The target is a HEPN domain-containing protein from Alphaproteobacteria.

Target sequence: MADPSADHLKKLAEMRLADAVVLLEAGRHSAAYYLAGYSVECGLKSIIALSFRATVIPSPKLVSAVHTHDLVSLLTLAGLKHDLDGAGRSDPALEANWAFAAGWKETSRYETIDPFSANRMLTAVGDSDSGVIKWLRTHW

Starting nanobody, numbered sequentially rather than by an antibody scheme: QVQLQESGGGLVQAGGSLRLSCAASGNTSSINDVGWYRQAPGKEREFVAGIFRRRTTYADSVKGRFTISRDNAKNTVYLQMNSLKPEDTAVYYCAALASPNGFDYWGQGTQVTVSS

Folding the sequences together gives this model.
């Protein structure tokens, strides 16, 4: 599937985070870890998709660059790096949460994840006060 | 950069106790996540205990016997190990924050040997 609309991507981000919570409660640590990280990927791609709705036709290089699962690269493409750095200075928990989440890779679905790392990813991504998704919602 | 140094290992009889320390130096304000891992000879490294802010997590094999705690003023994380068993014999490593499968900074390790 090609990258869906910004609205679809933000809904997907919310659904994958909700799925990850259920999986964590069921003790499915590796799956919970993977889907929580994937929710952040979807959320960042939603914000990137919003930038494509300006009067500017995106370059082939930009379109190619969004075919990544590297969250740091996606944050930069979304134009949010400076804003997140600023928010992190005001909210150290958000800074710590992003630092942990930023280590996520799509290939994590092939890895065995310990219970601490799974719980920590769900906190990093889903915390109601300082979670990465909560912050991303302020931009979608 | 962050450097981690473990201490407190040694030889102890089964049923005894040890307290491990993980002292952090360098850019310690960036450290929020600390975990203890251990590796016995011929085995893969395994998770023991972790702490993030006020949340603690333990491997099933150590629940009720081990307690992880943090002293932020000393930039030190502790692992209190009680009711030690010969199967707890391993090199214990502390690790701090942030990669997809664990932590980016590792200490050199401290040997714990539990004799029967």

Every structure and binding outcome here is computed, and none has been tested experimentally.

## Positions 55 and 56

We begin in the binder's CDR2 with R55N/T56K. Arg55 grazes the target's Thr123, and Thr56 has no lasting partner. The pair is predicted to render the binder far more potent, and this variant becomes our template, the design we build on.

Neither new residue holds a contact. Instead the pose shifts, bringing the binder's Asp33 and Ala98 against the target's Phe100, so the benefit seems indirect.

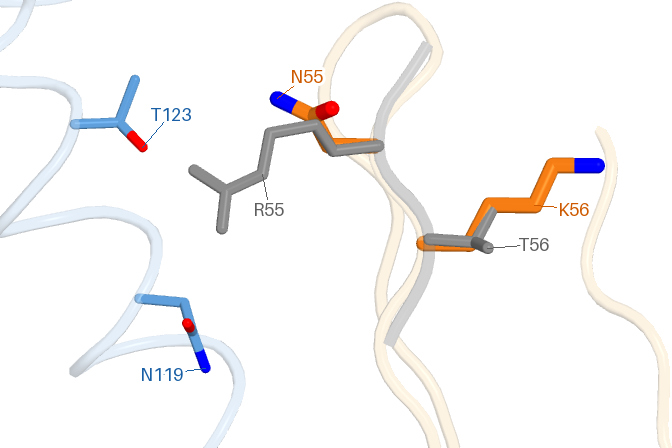
R55N/T56K near target Asn119 and Thr123, with old side chains gray, new ones orange and target residues blue. Here and below, any dashes link polar atoms that lie close in one sampled model; the discussion ignores those that don't recur across predictions.

## Positions 34, 99 and 104

Next is V34I/S99P/D104F. Val34 brushes the target's Phe116, Ser99 brushes its Ala99, and Asp104 has no steady contact. These mutations probably leave the binder binding less tightly in the model, so we keep the template.

The new residues add no contacts, while the binder's Ala98 leaves the target's Phe100. That loss may explain the decline.

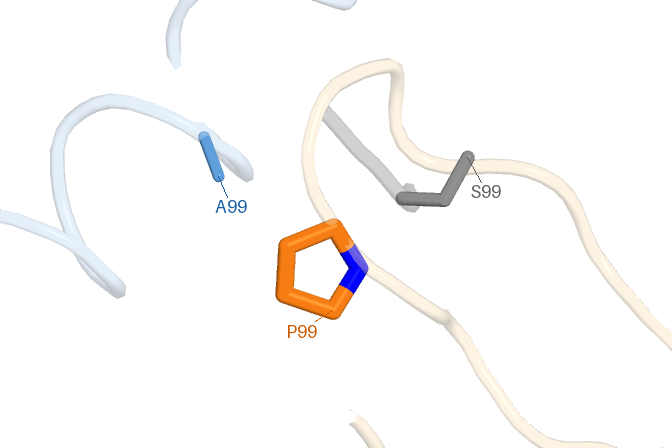
S99P beside target Ala99.

## Positions 57 and 104

In T57I/D104F, Thr57 starts against the target's Pro115 and Phe116, and Asp104 is unengaged. This yields a binder predicted to grip about as firmly as the template, which stays.

Ile57 meets the target's Pro115 and Asn119, Phe104 reaches Phe116, and the binder's Phe52 gains packing. But its Asn32, Asp33 and Leu97 lose some, so gains and losses plausibly cancel.

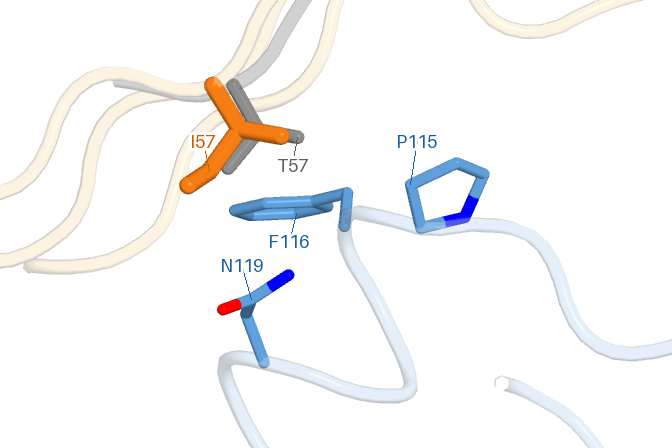
T57I with target Pro115, Phe116 and Asn119.

## Positions 50, 52 and 98

Now consider G50W/F52D/A98Y. Gly50 skims the target's Phe116, Phe52 rests on Phe116 and Arg120, and Ala98 lies against Phe100. What this variant does to predicted binding is reduce it sharply, and we set it aside.

No reliable pose emerges. Trading an aromatic ring for a charge could spoil the packing, and either enlarged side chain could crowd the interface.

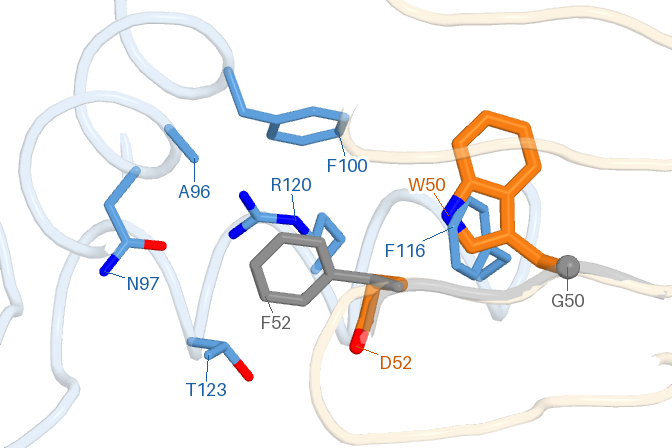
F52D and G50W, overlaid on the earlier pose, near target Phe100, Phe116 and Arg120.

## Positions 33, 50 and 57

With D33Y/G50Y/T57L, we replace Asp33, which lies against the target's Phe100 and Phe116 and forms a salt bridge with Arg120. Gly50 is near Phe116, and Thr57 contacts Pro115 and Phe116. This variant is one to drop, with far worse predicted binding.

The model cannot place it convincingly. Tyrosine lacks the charge for the salt bridge, and a ring at position 50 may not fit.

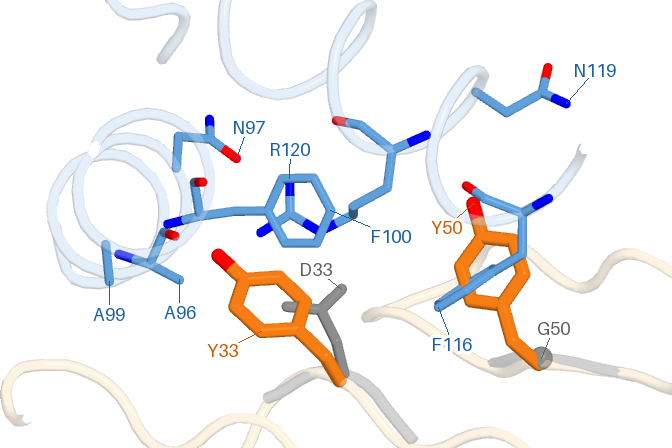
D33Y and G50Y, overlaid on the earlier pose, near target Phe100, Phe116 and Arg120.

## Positions 100 and 104

P100G/D104F changes CDR3, where Pro100 grazes the target's Ala99 and Asp104 has no partner. In this variant, the modelled interaction is weakened, and the template stands.

Phe104 finds the target's Phe100, but the binder's Ala98 loses that ring, and its Asp33 and Leu97 slip off Phe116. The added contact may come at the expense of existing ones.

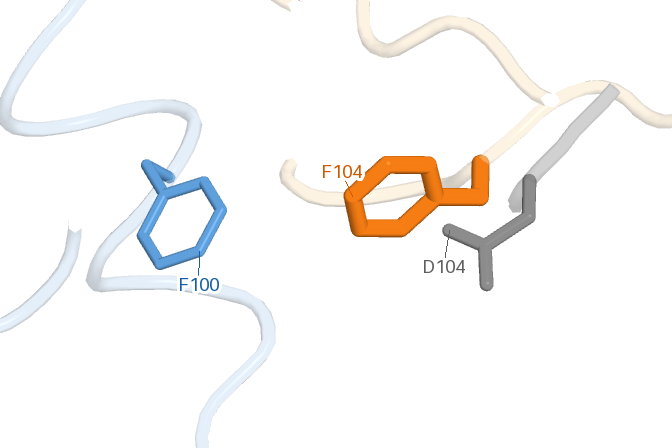
D104F beside target Phe100.

## Positions 50 and 98

G50D/A98V alters two small residues: Gly50, at the edge of the target's Phe116, and Ala98, against Phe100. It is predicted to render the binder far less potent, so we discard it.

There is no trustworthy pose. Even modest additions may be too much here, and aspartate is a poor partner for a nonpolar surface.

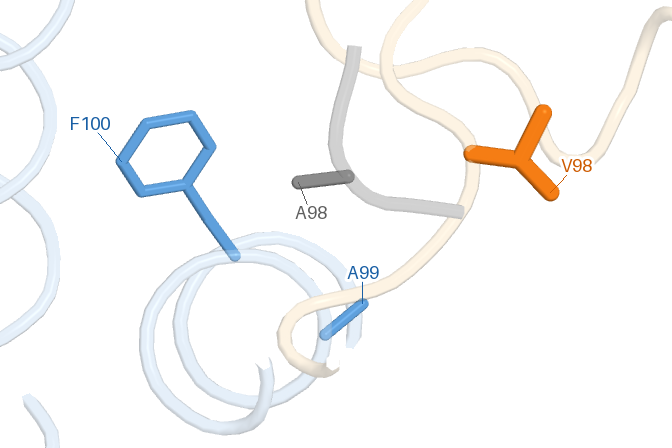
A98V, overlaid on the earlier pose, near target Ala99 and Phe100.

## Positions 57, 99 and 100

We turn to T57I/S99P/P100G. Thr57 sits on the target's Pro115 and Phe116, while Ser99 and Pro100 skim its Ala99. The combination probably leaves the binder binding more tightly, by prediction, and becomes the template.

The pose shifts, with Ile57 against the target's Asn119 and Pro99 brushing Ala99, Phe100 and Gly103. The backbone of Gly100 hydrogen-bonds to the target's Tyr33 and to the backbone of Phe100. Moving the proline may reshape the loop to allow this. Each mutation appeared earlier alongside D104F without a gain, so context seems to matter.

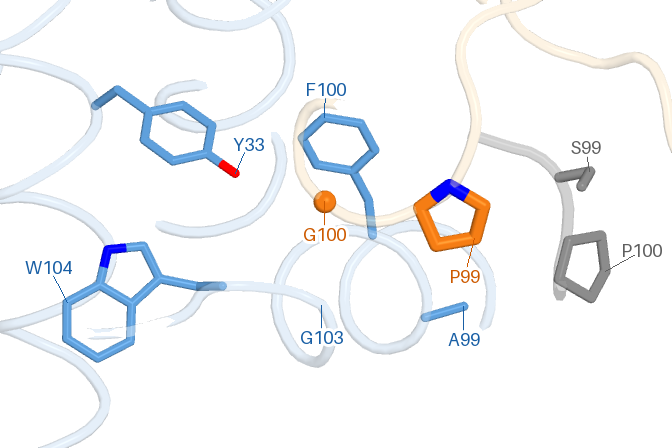
P100G and S99P near target Tyr33, Ala99 and Phe100, with the old binder overlaid on the new pose.

## Positions 34 and 98

In V34Y/A98F, Val34 and Ala98 start in light contact with the target's Phe116 and Phe100, respectively. This yields a binder expected to grip far less firmly than the template, so we leave it behind.

Tyr34 still only brushes Phe116, and Phe98 has no stable partner. The contacts hardly explain so large a drop, though the rings might disturb the binder's own packing.

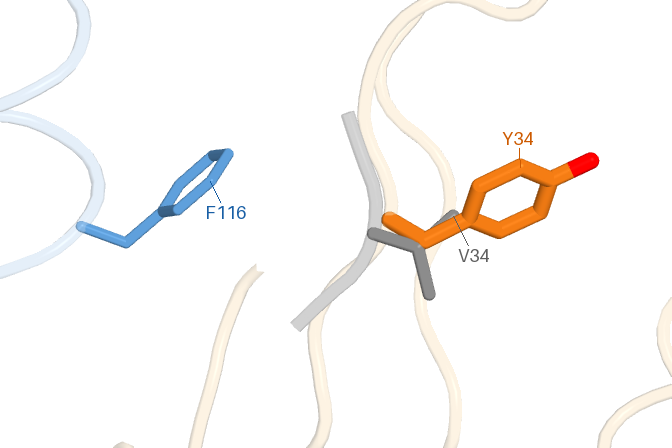
V34Y beside target Phe116.

## Positions 33, 51 and 97

D33G/I51L/L97R comes next. Asp33 pairs with the target's Arg120 and touches Phe116, which Ile51 grazes. Leu97 nestles among the target's Phe100, Phe116, Ser117 and Arg120. The predicted effect on binding is to reduce it greatly, and the template stays.

No dependable pose is found. Removing the negative charge and adding a positive one near Arg120 could turn attraction into repulsion.

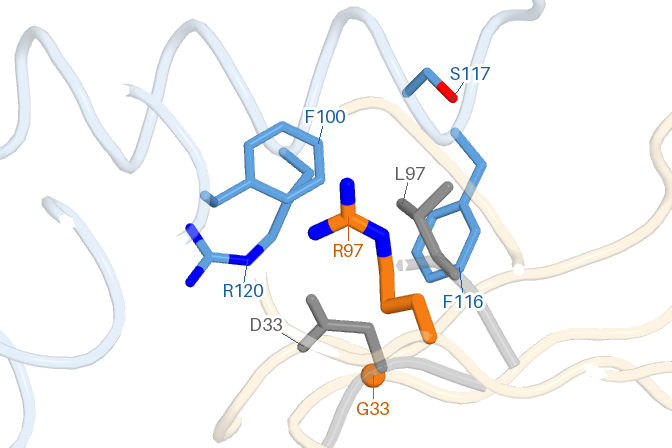
L97R and D33G, overlaid on the earlier pose, near target Phe100, Phe116 and Arg120.

## Positions 52 and 99

Take F52L/P99T. Phe52 spans the target's Phe116, Arg120 and Thr123, while Pro99 lightly meets Ala99, Phe100 and Gly103. This variant is another to drop, as it is predicted to bind worse.

Leu52 contacts the target's Asn119 and Arg120 but misses Phe116 and Thr123, and Thr99 holds no contact. Leucine may fit this surface less well than a flat ring, and losing proline may loosen CDR3.

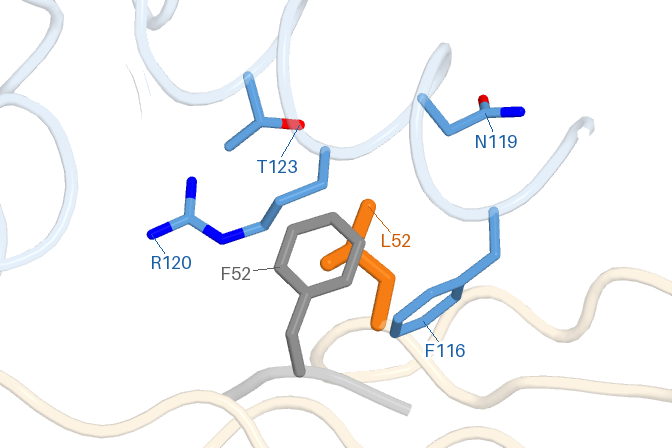
F52L with target Phe116, Asn119, Arg120 and Thr123.

## Positions 34 and 101

For V34I/N101G, Val34 borders the target's Phe116, and Asn101 hydrogen-bonds to its Glu111. Here the computed interaction is strengthened, giving us a new template.

Ile34 keeps the same light touch. Gly101 gives up the hydrogen bond, but the backbone of the binder's Gly102 forms one with the target's Ser117, and its Phe103 settles against Asp114. Glycine's flexibility may let the loop sit closer, although neither mutation is tested alone.

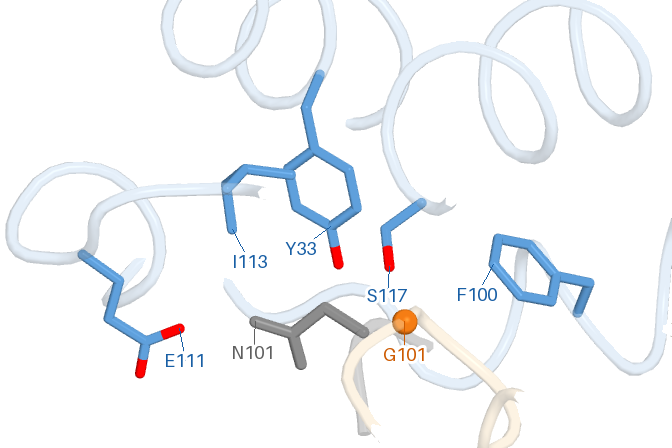
N101G near target Phe100, Glu111 and Ser117.

## Positions 53 and 103

R53W/F103H replaces Arg53, which rests on the target's Ala93, and Phe103, which rests on Asp114. It renders the binder neither more nor less potent in the prediction, and is not carried forward.

Trp53 spreads across the target's Pro92, Ala93 and Ala96, while His103 only skims Asp114. One change may offset the other.

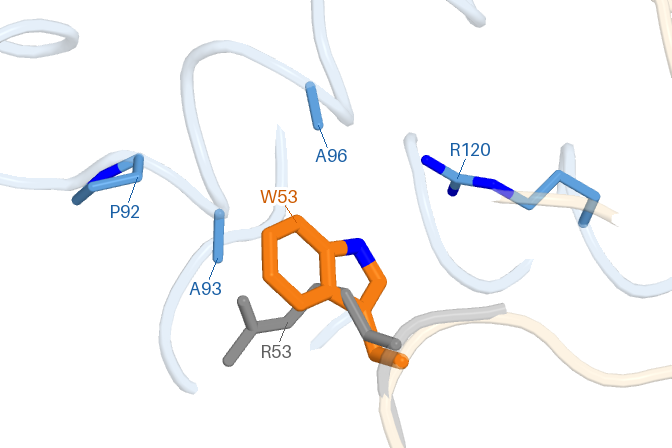
R53W with target Pro92, Ala93 and Ala96.

## Positions 33 and 51

In D33Y/I51Y, Asp33 starts against the target's Phe116 and salt-bridged to Arg120, with Ile51 just reaching Phe116. The pair probably leaves the binder binding far less tightly in the model, so we keep the template.

No credible pose results, as with every replacement of Asp33 so far. That suggests the salt bridge matters, though bulk at position 51 could also hurt.

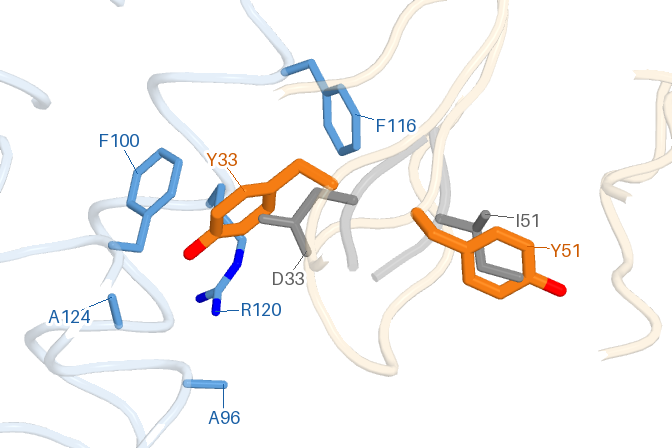
D33Y and I51Y, overlaid on the earlier pose, near target Phe116 and Arg120.

## Positions 34 and 52

I34L/F52Y is more conservative. Ile34 brushes the target's Phe116, and Phe52 covers Phe116, Arg120 and Thr123. It yields a binder predicted to grip about as firmly, and the template remains.

Leu34 behaves like isoleucine, while Tyr52 preserves the packing and adds a hydrogen bond to the target's Thr123. The ring seems to matter more than the hydroxyl, which may merely trade bonds to water for one to the target.

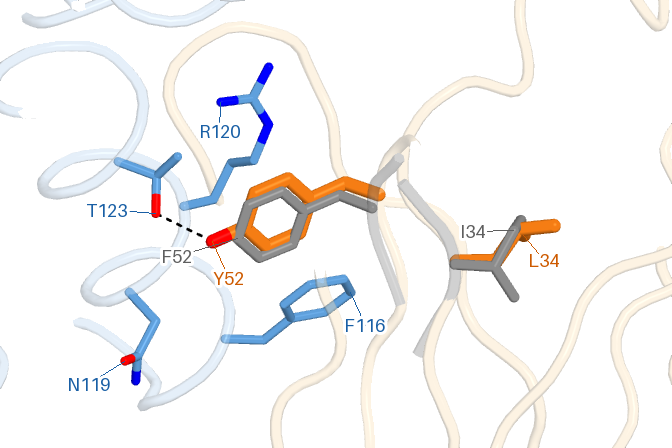
F52Y and I34L near target Phe116, Arg120 and Thr123.

## Positions 35, 52 and 53

Consider G35N/F52V/R53K. Gly35 grazes the target's Phe116, Phe52 lies across Phe116, Arg120 and Thr123, and Arg53 meets Ala93. What this variant does to expected binding is reduce it steeply, so we discard it.

Asn35 presses on the target's Phe116, Val52 keeps its neighbours, and Lys53 forms salt bridges with Asp127 and Asp129. Yet the binder's Gly100 loses its backbone hydrogen bonds, and its Leu97 leaves the target's Arg120. The new peripheral bridges apparently cannot compensate.

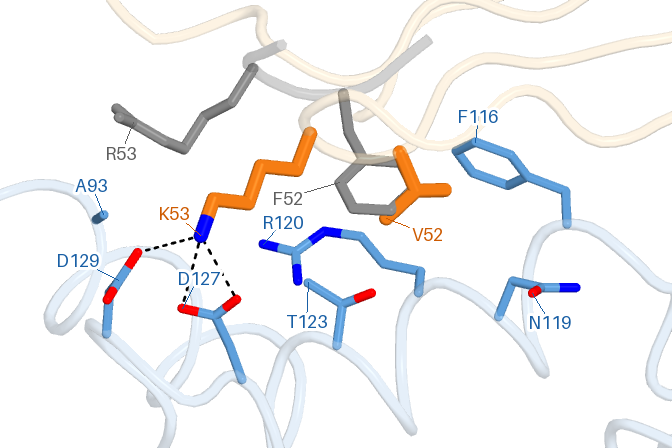
F52V and R53K near target Phe116, Arg120, Asp127 and Asp129.

## What this target wants

The best design carries V34I/R55N/T56K/T57I/S99P/P100G/N101G. It is predicted to bind far better than the start, with moderate confidence in its interface.

Final sequence: QVQLQESGGGLVQAGGSLRLSCAASGNTSSINDIGWYRQAPGKEREFVAGIFRRNKIYADSVKGRFTISRDNAKNTVYLQMNSLKPEDTAVYYCAALAPGGGFDYWGQGTQVTVSS

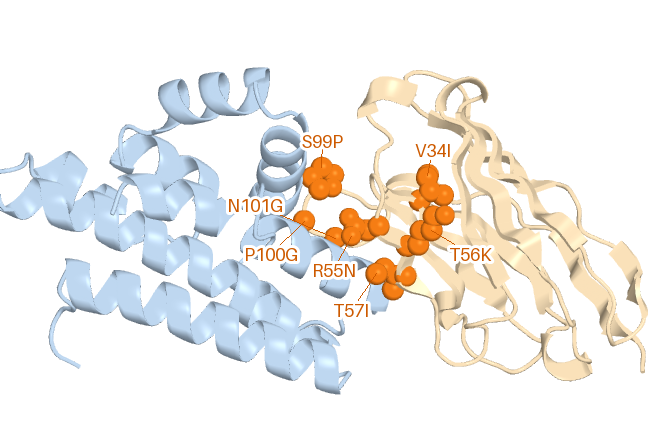
The final complex, with the target pale blue, the binder pale orange and the changed side chains as orange spheres.

The predictions favor a binder that surrounds the target's helical Phe116 and Arg120. On the binder, that means a negative charge at Asp33, an aromatic ring at position 52, and nonpolar packing from Phe47 and Leu97. The binder's Tyr37 and Phe103 engage the target's Asp114, and its Ile57 meets Asn119.

In CDR3, they favor Pro99 followed by glycines, with backbone hydrogen bonds to the target's Tyr33, Phe100 and Ser117. Asn55 and Lys56 help as a pair without steady contacts, and binder position 34 accepts isoleucine or leucine.

They disfavor enlarging the binder's Gly50 or Ala98, replacing Asp33, removing the ring at position 52, or putting a positive charge at 97. Each of those changes comes with other mutations, so individual blame remains an inference.